# Fitting a minibinder to a type 1 glutamine amidotransferase

A lone tryptophan stands out at this site on a type 1 glutamine amidotransferase from Naasia. Around it lies a mostly helical surface, rich in alanine and threonine, with a few charged residues.

Target sequence, possibly one domain of the protein: MDPAPDAPVLIVQHESTVGPGNLTGWLDAQRIPWQLADARASRYPERPWRAIVVLGSEASAYDDTLDWLRAEKAYLQPLVDSGTPVLGLCFGAQLLAVLTGGEVRRAAATIRGWTDVRSEEETLGGRWLSWHGDEILPASSAEVVARSATCVEAFRVGPHLGLQFHPEVTADIVAGWTEEDFGASGLEAEASRVERDTASCLTDATVGAAAIYERFFTRVPVES

Starting binder, 90 residues: MKIKEILKEEFSKFLKEFVIKLYKERKKKVDKKDVNALYFLMHGLLGSIKVSYEEFLSLIEKLAKKSFKETKEEVLKDLEEIIEYIEKKK

The two are predicted to dock like this:
Amino acid sequence: MDPAPDAPVLIVQHESTVGPGNLTGWLDAQRIPWQLADARASRYPERPWRAIVVLGSEASAYDDTLDWLRAEKAYLQPLVDSGTPVLGLCFGAQLLAVLTGGEVRRAAATIRGWTDVRSEEETLGGRWLSWHGDEILPASSAEVVARSATCVEAFRVGPHLGLQFHPEVTADIVAGWTEEDFGASGLEAEASRVERDTASCLTDATVGAAAIYERFFTRVPVES
Amino acid sequence: MKIKEILKEEFSKFLKEFVIKLYKERKKKVDKKDVNALYFLMHGLLGSIKVSYEEFLSLIEKLAKKSFKETKEEVLKDLEEIIEYIEKKK
């Protein structure tokens, strides 16, 4: 049950370069109000939320040295425990795993590019953008609902959904991440691969993201 | 430069399909589900956009009204002008 269906969606952003992307376009089209909170400022509104979206970050969810991350965990934990639906994206999924009894560890390799994701849930399967160096070990009570060749890609705990991939990306976001990570001399092939794959994948991923958002925010069962 | 133009053409295809649907159904009033889908696709394919939902709805309503009276060439020009307007607001 959605504890506050008429309340806004809270979107927690950690970095200016890792924004909500197409999500706010979807929410606006559905006439669902939302607010943005800056995690680095450690100031969170005390009010009911329809749902919470936790965006990505360059931080690691296990980094105990970060005051803002400790504050974010302290803010989110009671909301997660009380059943406010949380959608975690990339770092946000890793954080959700930690808050629900799972773990996060450094992945064997950093992944930056378009990845095949397998799922029996039609809305979760497909080719999605991956941009992460850590991987999720969900709690034994979690339901793993999608995987890639290398890692868990999605899990559910109660009303919560964690996605290791990025359904929210737009062309501008992918271009910015590519420039930041592959803009240096000698990385032109990597940048070109991401650009080429984005041209072939982004339209289908954008359509697929709408299906994910519809299921999550309207609570329509996928199988029904 | 190629990705930006490719994605703009992808969005243009969705707008063209919308116009064709309106023409076939002979409706002046737009279906909000179609507008919602187009608005979302605008964000996803064209990047960060400062066009509000209500402003976008107004643009689509104007396009729908004009498409009943215009030639194919005029419709294509109208679509390009809408996309240029959207990009200018970025």
């Amino acid at each position: 049950m959605d504890p506050a269906p008429d309340a806004p969606v809270l979107i927690v952003q950690h970095e200016s370069t890792v924004g909500p992307g197409n999500l706010t376009g979807w929410l606006d089209a559905q006439r669902i109000p939302w607010q943005l909170a800056d995690a680095r400022a450690s100031r969170y509104p005390e009010r009911p939320w329809r749902a919470i979206v936790v965006l990505g970050s360059e931080a690691s969810a296990y980094d105990d040295t970060l005051d803002w991350l400790r504050a974010e965990k302290a803010y989110l934990q009671p909301l997660v425990d009380s059943g406010t639906p949380v959608l975690g994206l990339c770092f946000g999924a890793q954080l959700l795993a930690v808050l629900t009894g799972g773990e996060v560890r450094r992945a064997a390799a950093t992944i930056r590019g378009w990845t095949d994701v397998r799922s029996e849930e039609e809305t979760l399967g497909g080719r999605w953008l991956s941009w992460h160096g850590d991987e999720i070990l969900p709690a034994s009570s979690a339901e793993v609902v999608a995987r890639s060749a290398t890692c868990v890609e999605a899990f559910r705990v109660g009303p919560h959904l964690g996605l290791q991939f990025h359904p929210e990306v737009t062309a501008d976001i992918v271009a910015g991440w590519t420039e930041e990570d592959f803009g240096a001399s000698g990385l032109e092939a990597e940048a070109s691969r991401v650009e080429r794959d984005t041209a072939s994948c982004l339209t289908d991923a954008t359509v697929g993201a709408a299906a994910i958002y519809e299921r999550f925010f309207t609570r329509v069962p996928v199988e029904s | 430069m190629k990705i930006k133009e490719i994605l703009k053409e992808e969005f243009s295809k969705f707008l063209k399909e919308f116009v064709i649907k309106l023409y076939k159904e002979r409706k002046k009033k737009v279906d909000k589900k179609d507008v919602n889908a187009l608005y979302f696709l605008m964000h996803g394919l064209l990047g960060s956009i400062k066009v509000s939902y209500e402003e976008f709805l107004s643009l689509i309503e104007k396009l729908a009204k004009k498409s009943f009276k215009e030639t194919k060439e005029e419709v294509l020009k109208d679509l390009e002008e809408i996309i240029e307007y959207i990009e200018k607001k970025k």

All structures and changes in binding described here are computed by a model, and none is measured. Each variant is built on and compared with the reference, the best design so far, which is initially the starting binder.

## G47Y

With G47Y, predicted affinity decreases sharply. Binder G47 sits in a loop, grazing target T170 and D172, and the variant cannot be placed reliably. A tyrosine ring may lack room here, or the loop may need glycine's flexibility.

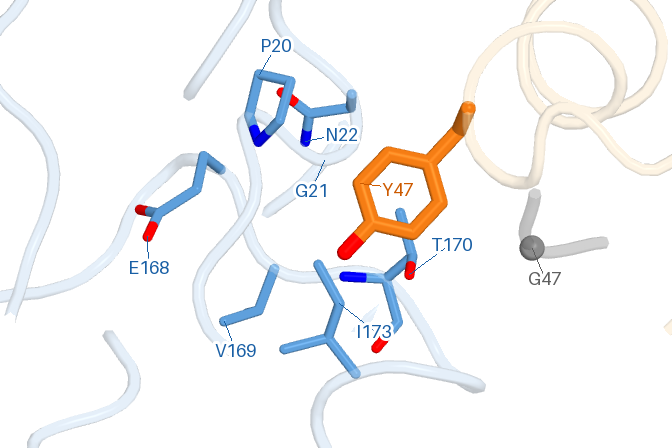
G47Y laid onto the reference pose near target N22, T170 and I173, with the old residue gray, the new one orange and target residues blue. Only one of the repeated predictions is pictured each time, with dashes for its possible hydrogen bonds; the discussion ignores those that don't recur across predictions.

## I6V and Y39I

The I6V and Y39I variant ranks far worse. In the reference, binder I6 in helix 1 rests against target A199, and binder Y39 in helix 2 covers target G25 and A29. Shorter side chains may fail to reach these small residues, but no dependable complex emerges to show it.

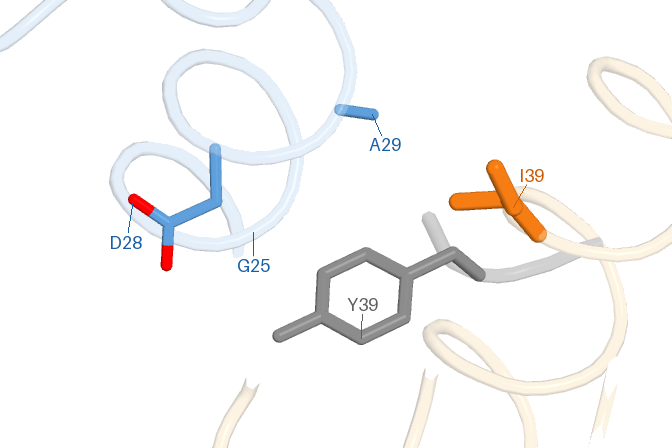
Y39I laid onto the reference pose, beside target G25, D28 and A29.

## F14Y and L45K

Combining F14Y with L45K brings a large predicted loss. Both original residues, from helices 1 and 2, meet target T203, whereas the variant's placement is uncertain. Burying a new hydroxyl or charge could be costly, although the two effects cannot be separated.

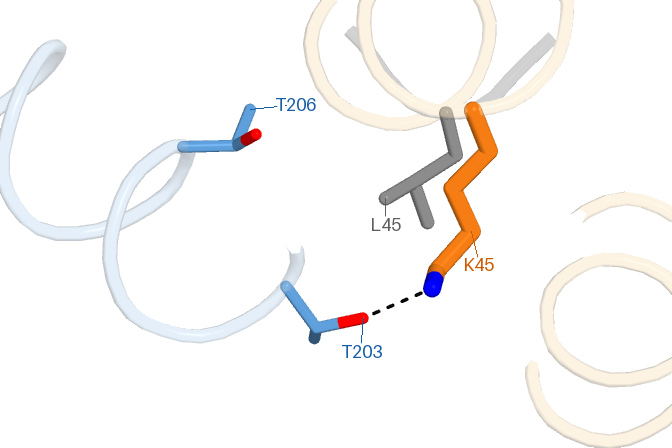
L45K with target T203 and T206.

## F40T and L41V

Predicted affinity decreases with F40T and L41V. Binder F40 in helix 2 spans target N22, W26, T206, A210 and Y213, of which threonine keeps only W26. Position 41 stays in marginal contact with target T206 and V207, while binder H43 shifts from target G25 to N22. A polar group beside the tryptophan may be unfavorable, but L41V could also contribute.

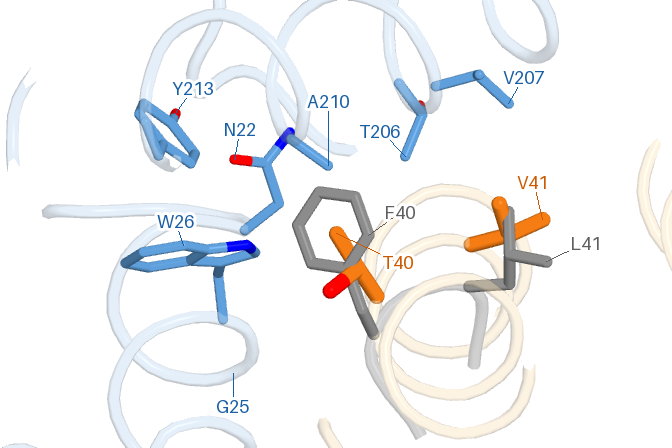
F40T and L41V with target N22, W26, T206, V207, A210 and Y213.

## Y39F

Y39F leaves predicted affinity essentially unchanged and is not carried forward. The ring still lies over target G25 but loses A29, while binder L41 gains contact with target T206. The hydroxyl appears dispensable, plausibly because either flat ring can cover the backbone that a glycine leaves exposed.

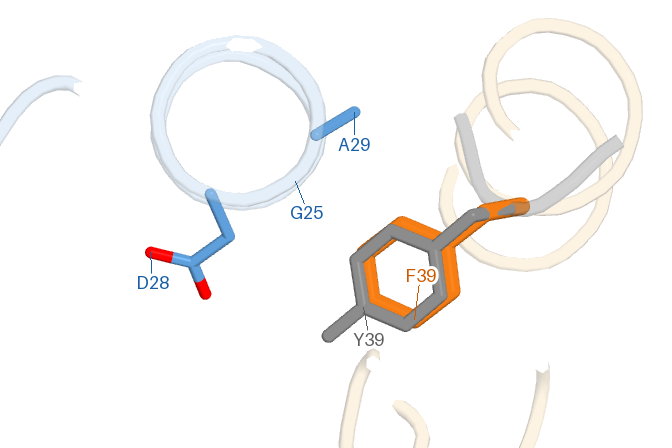
Y39F beside target G25, D28 and A29.

## N36E

N36E ranks worse. Binder N36 in helix 2 hydrogen-bonds to the backbone of target A29. Glutamate still touches A29 and forms a salt bridge with target R31, and the like-charge approach of binder K32 to R31 disappears. These apparent benefits may not repay the lost hydrogen bond, which a carboxylate cannot donate.

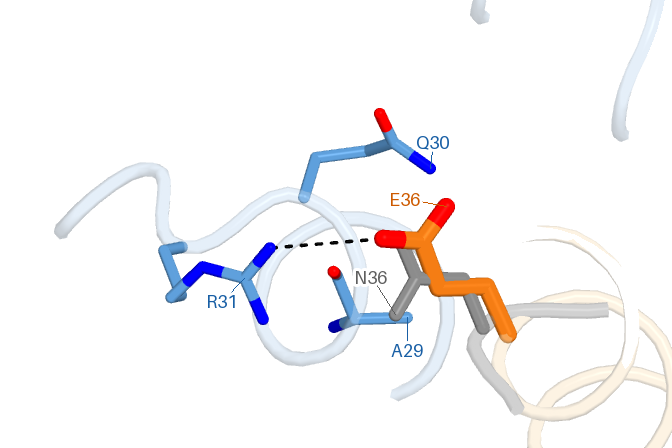
N36E with target A29, Q30 and R31.

## E10R

E10R produces a predicted loss. Binder E10 in helix 1 only brushes target T203, whereas arginine hydrogen-bonds to the backbone of target A199. The contacts do not explain the result.

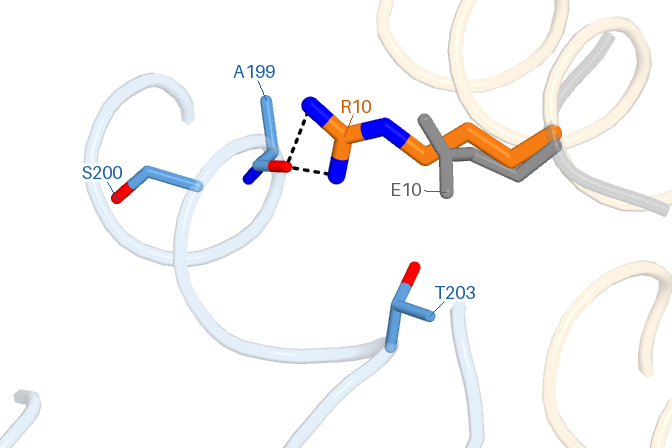
E10R near target A199, S200 and T203.

## G44Q

G44Q ranks far worse. Binder G44 in helix 2 faces target N22, T170, A171, L202 and T206, touching each lightly. With glutamine, the model finds no convincing arrangement. The helix probably passes too close to the target to admit a long side chain.

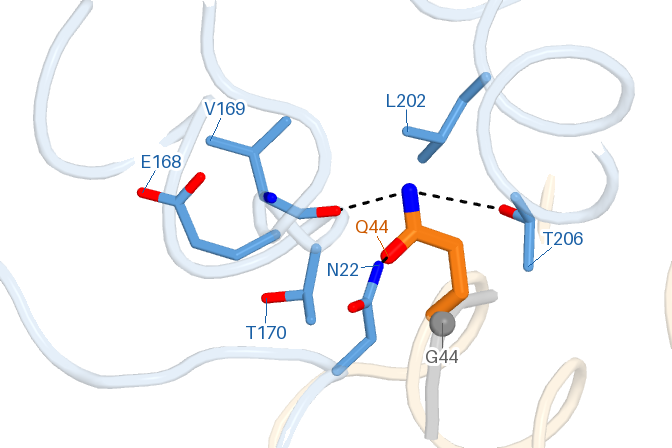
G44Q among target N22, T170, L202 and T206.

## L45W

A large predicted loss follows L45W. The binder's leucine fits against target T203, but the tryptophan variant has no well-defined binding mode. Since both residues are hydrophobic, size or shape is the likelier difficulty.

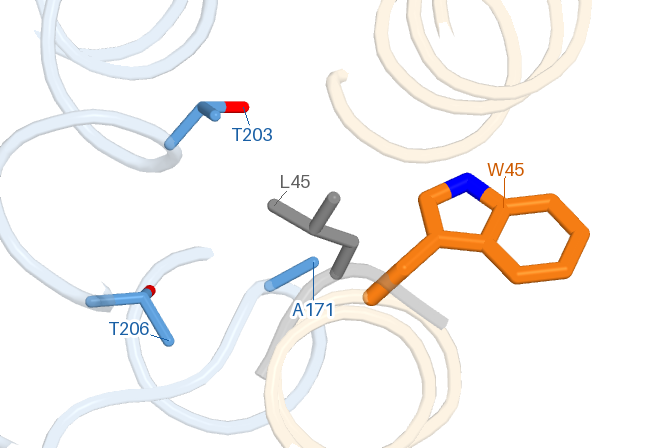
L45W with target A171, T203 and T206.

## F40Y and L45S

Together, F40Y and L45S decrease predicted affinity. Binder Y40 retains most of the phenylalanine's contacts and adds hydrogen bonds to the backbone of target T206 and A210. Binder S45 gives up target T203 and merely skims A171. The lost leucine packing may outweigh the new bonds, though neither substitution is tested alone.

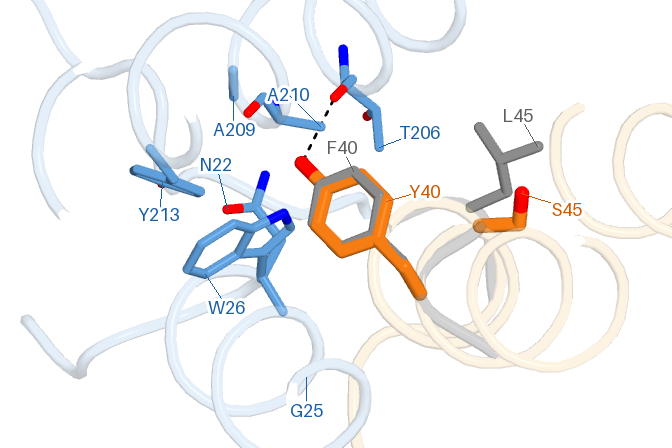
F40Y and L45S with target N22, W26, T206 and A210.

## N36S

Predicted affinity decreases with N36S. Serine stays against target A29 but makes no hydrogen bond to its backbone, perhaps for lack of reach. Glutamate loses the same bond, which suggests that it helps this reference.

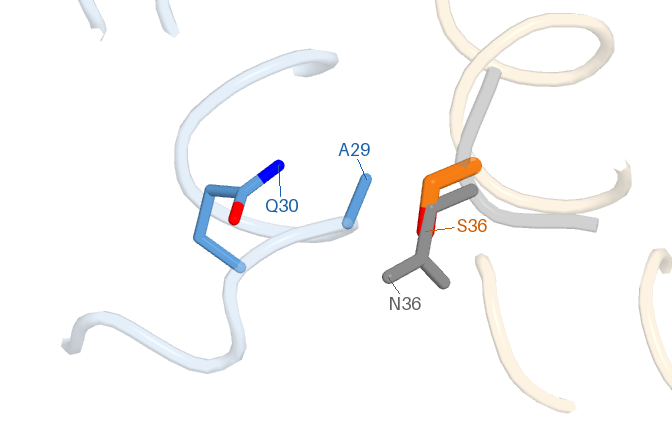
N36S beside target A29 and Q30.

## E10P and E54L

The variant carrying E10P and E54L ranks far worse. Its position on the target is unresolved, and either substitution could be responsible. Proline can distort helix 1 where it passes target T203, and leucine cannot maintain the salt bridge from binder E54 in helix 3 to target R31.

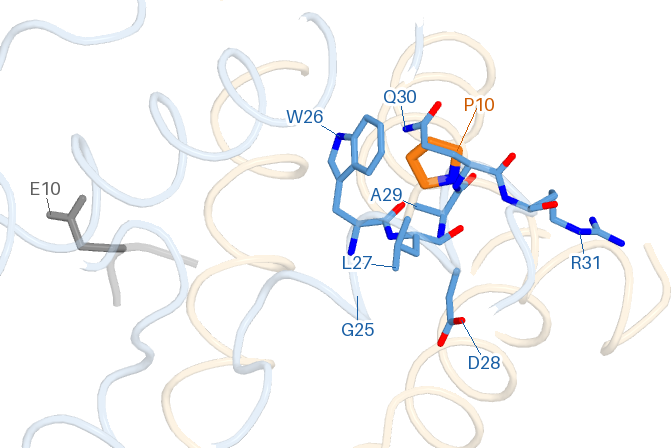
E10P laid onto the reference pose, with target residues G25 through R31 drawn.

## L46F and Y53F

L46F with Y53F gives a large predicted loss. In the reference, binder L46 in helix 2 lightly touches target D172, and binder Y53 in helix 3 leans on target A29 and R31. The variant yields no trustworthy complex, so added bulk at 46 and the missing hydroxyl at 53 both remain possible causes.

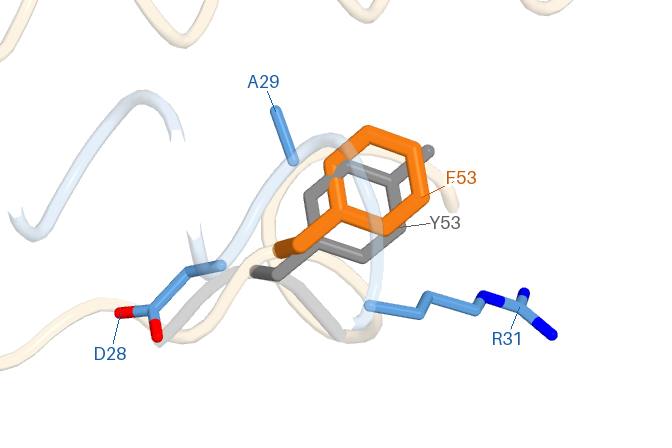
Y53F with target D28, A29 and R31.

## E10F and H43N

Predicted affinity decreases greatly with E10F and H43N. Binder F10 gains packing against target T203. In helix 2, however, asparagine trades the histidine's contact with target G25 for a faint one with T170, and binder Y39 also leaves G25. Uncovering this glycine may be costly, although E10F could share the responsibility.

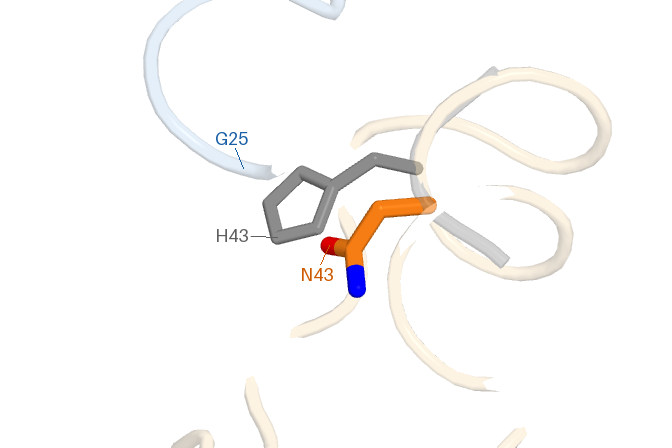
H43N beside target G25.

## Y39I and L41N

Pairing Y39I with L41N ranks far worse. The substitutions remove the ring over target G25 and A29 and put an amide where leucine borders target T206 and V207. No reliable placement results. Both variants containing Y39I behave this way, consistent with a preference for a ring, though each has a second substitution.

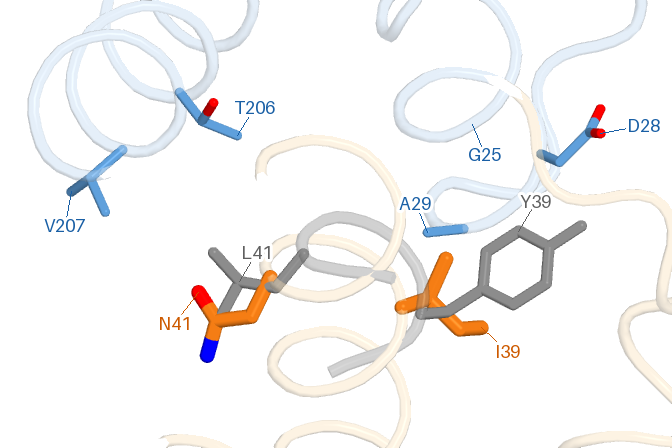
Y39I and L41N laid onto the reference pose, with target G25, A29, T206 and V207.

## I6K

With I6K, predicted affinity increases, and the variant becomes the reference. Lysine preserves the contact with target A199, presumably through its hydrocarbon stem. Elsewhere, binder E10 settles against target T203, binder L45 reaches target T206, and binder K32 is no longer close to target R31. The gain may come from this broader adjustment of the interface.

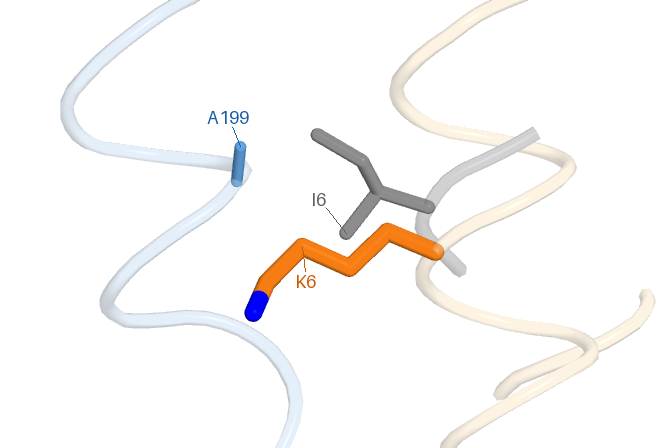
I6K beside target A199.

## K29E and S48N

Adding K29E and S48N brings a predicted gain, and both loop substitutions join I6K in the reference. Binder S48, whose backbone bonds to target D172 in the starting design, has no persistent contact once I6K is present. Asparagine restores a hydrogen bond to D172. That bond is a plausible cause, but although position 29 has no consistent target contact before or after, its charge reversal could act at a distance.

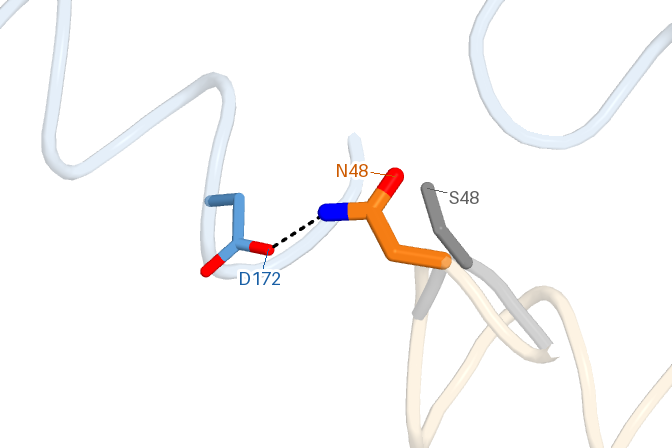
S48N with target D172.

## I3M and F40V

The I3M and F40V variant ranks better and becomes the reference. In helix 1, flexible methionine keeps the isoleucine's contacts with target T198 and A199 and extends to A171, A175 and E195. Valine retains target W26 but gives up N22, T206 and A210. Binder L7 gains target A199, and binder Y39 moves from target A29 to G25.

The predicted gain comes even though binder N36 loses its hydrogen bond and binder K32 again approaches target R31. Wider packing by M3 may compensate, and valine may suit the tryptophan better than the similarly shaped but polar threonine. The contributions are not isolated.

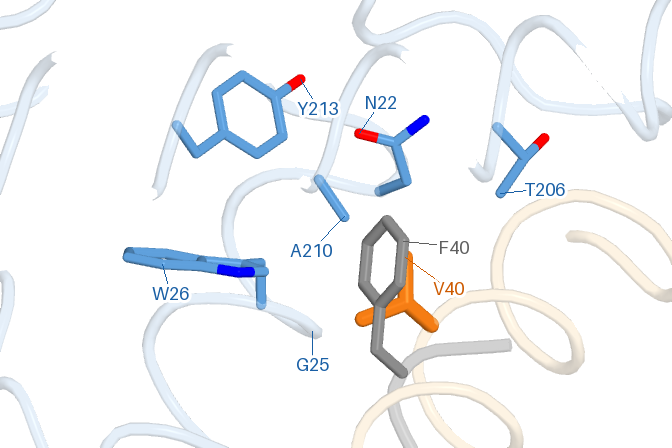
F40V with target N22, W26, T206, A210 and Y213.

## The final design and what the target favors

The best design carries I3M, I6K, K29E, F40V and S48N. It ranks far better than the start, and its interface is predicted with confidence.

Final sequence: MKMKEKLKEEFSKFLKEFVIKLYKERKKEVDKKDVNALYVLMHGLLGNIKVSYEEFLSLIEKLAKKSFKETKEEVLKDLEEIIEYIEKKK

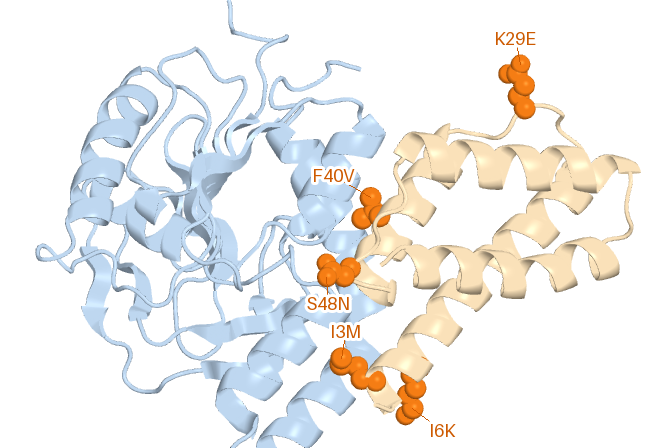
The final complex, with the target pale blue, the binder pale orange and side chains that differ from the start as orange spheres.

The predictions favor hydrocarbon packing along the target helix from E195 to T206, supplied by binder M3, the stem of K6, L7, F14, L41 and L45. Over target G25 they favor flat rings, with tyrosine or phenylalanine at binder position 39 and histidine at 43. Target W26 appears to suit a nonpolar partner at position 40, where valine suffices alongside M3.

The favored polar contacts join binder K4, N48 and K90 to target D172, and binder E54 to target R31. Beside target A29, binder Y53 is retained, and asparagine ranks above serine or glutamate at position 36.

The clearest things to avoid, on these predictions, are large side chains in place of binder G44 or G47, tryptophan at 45 and, less severely, arginine at 10. Paired substitutions also argue, more tentatively, against polar residues at 41 or 45, isoleucine at 39 and proline within helix 1.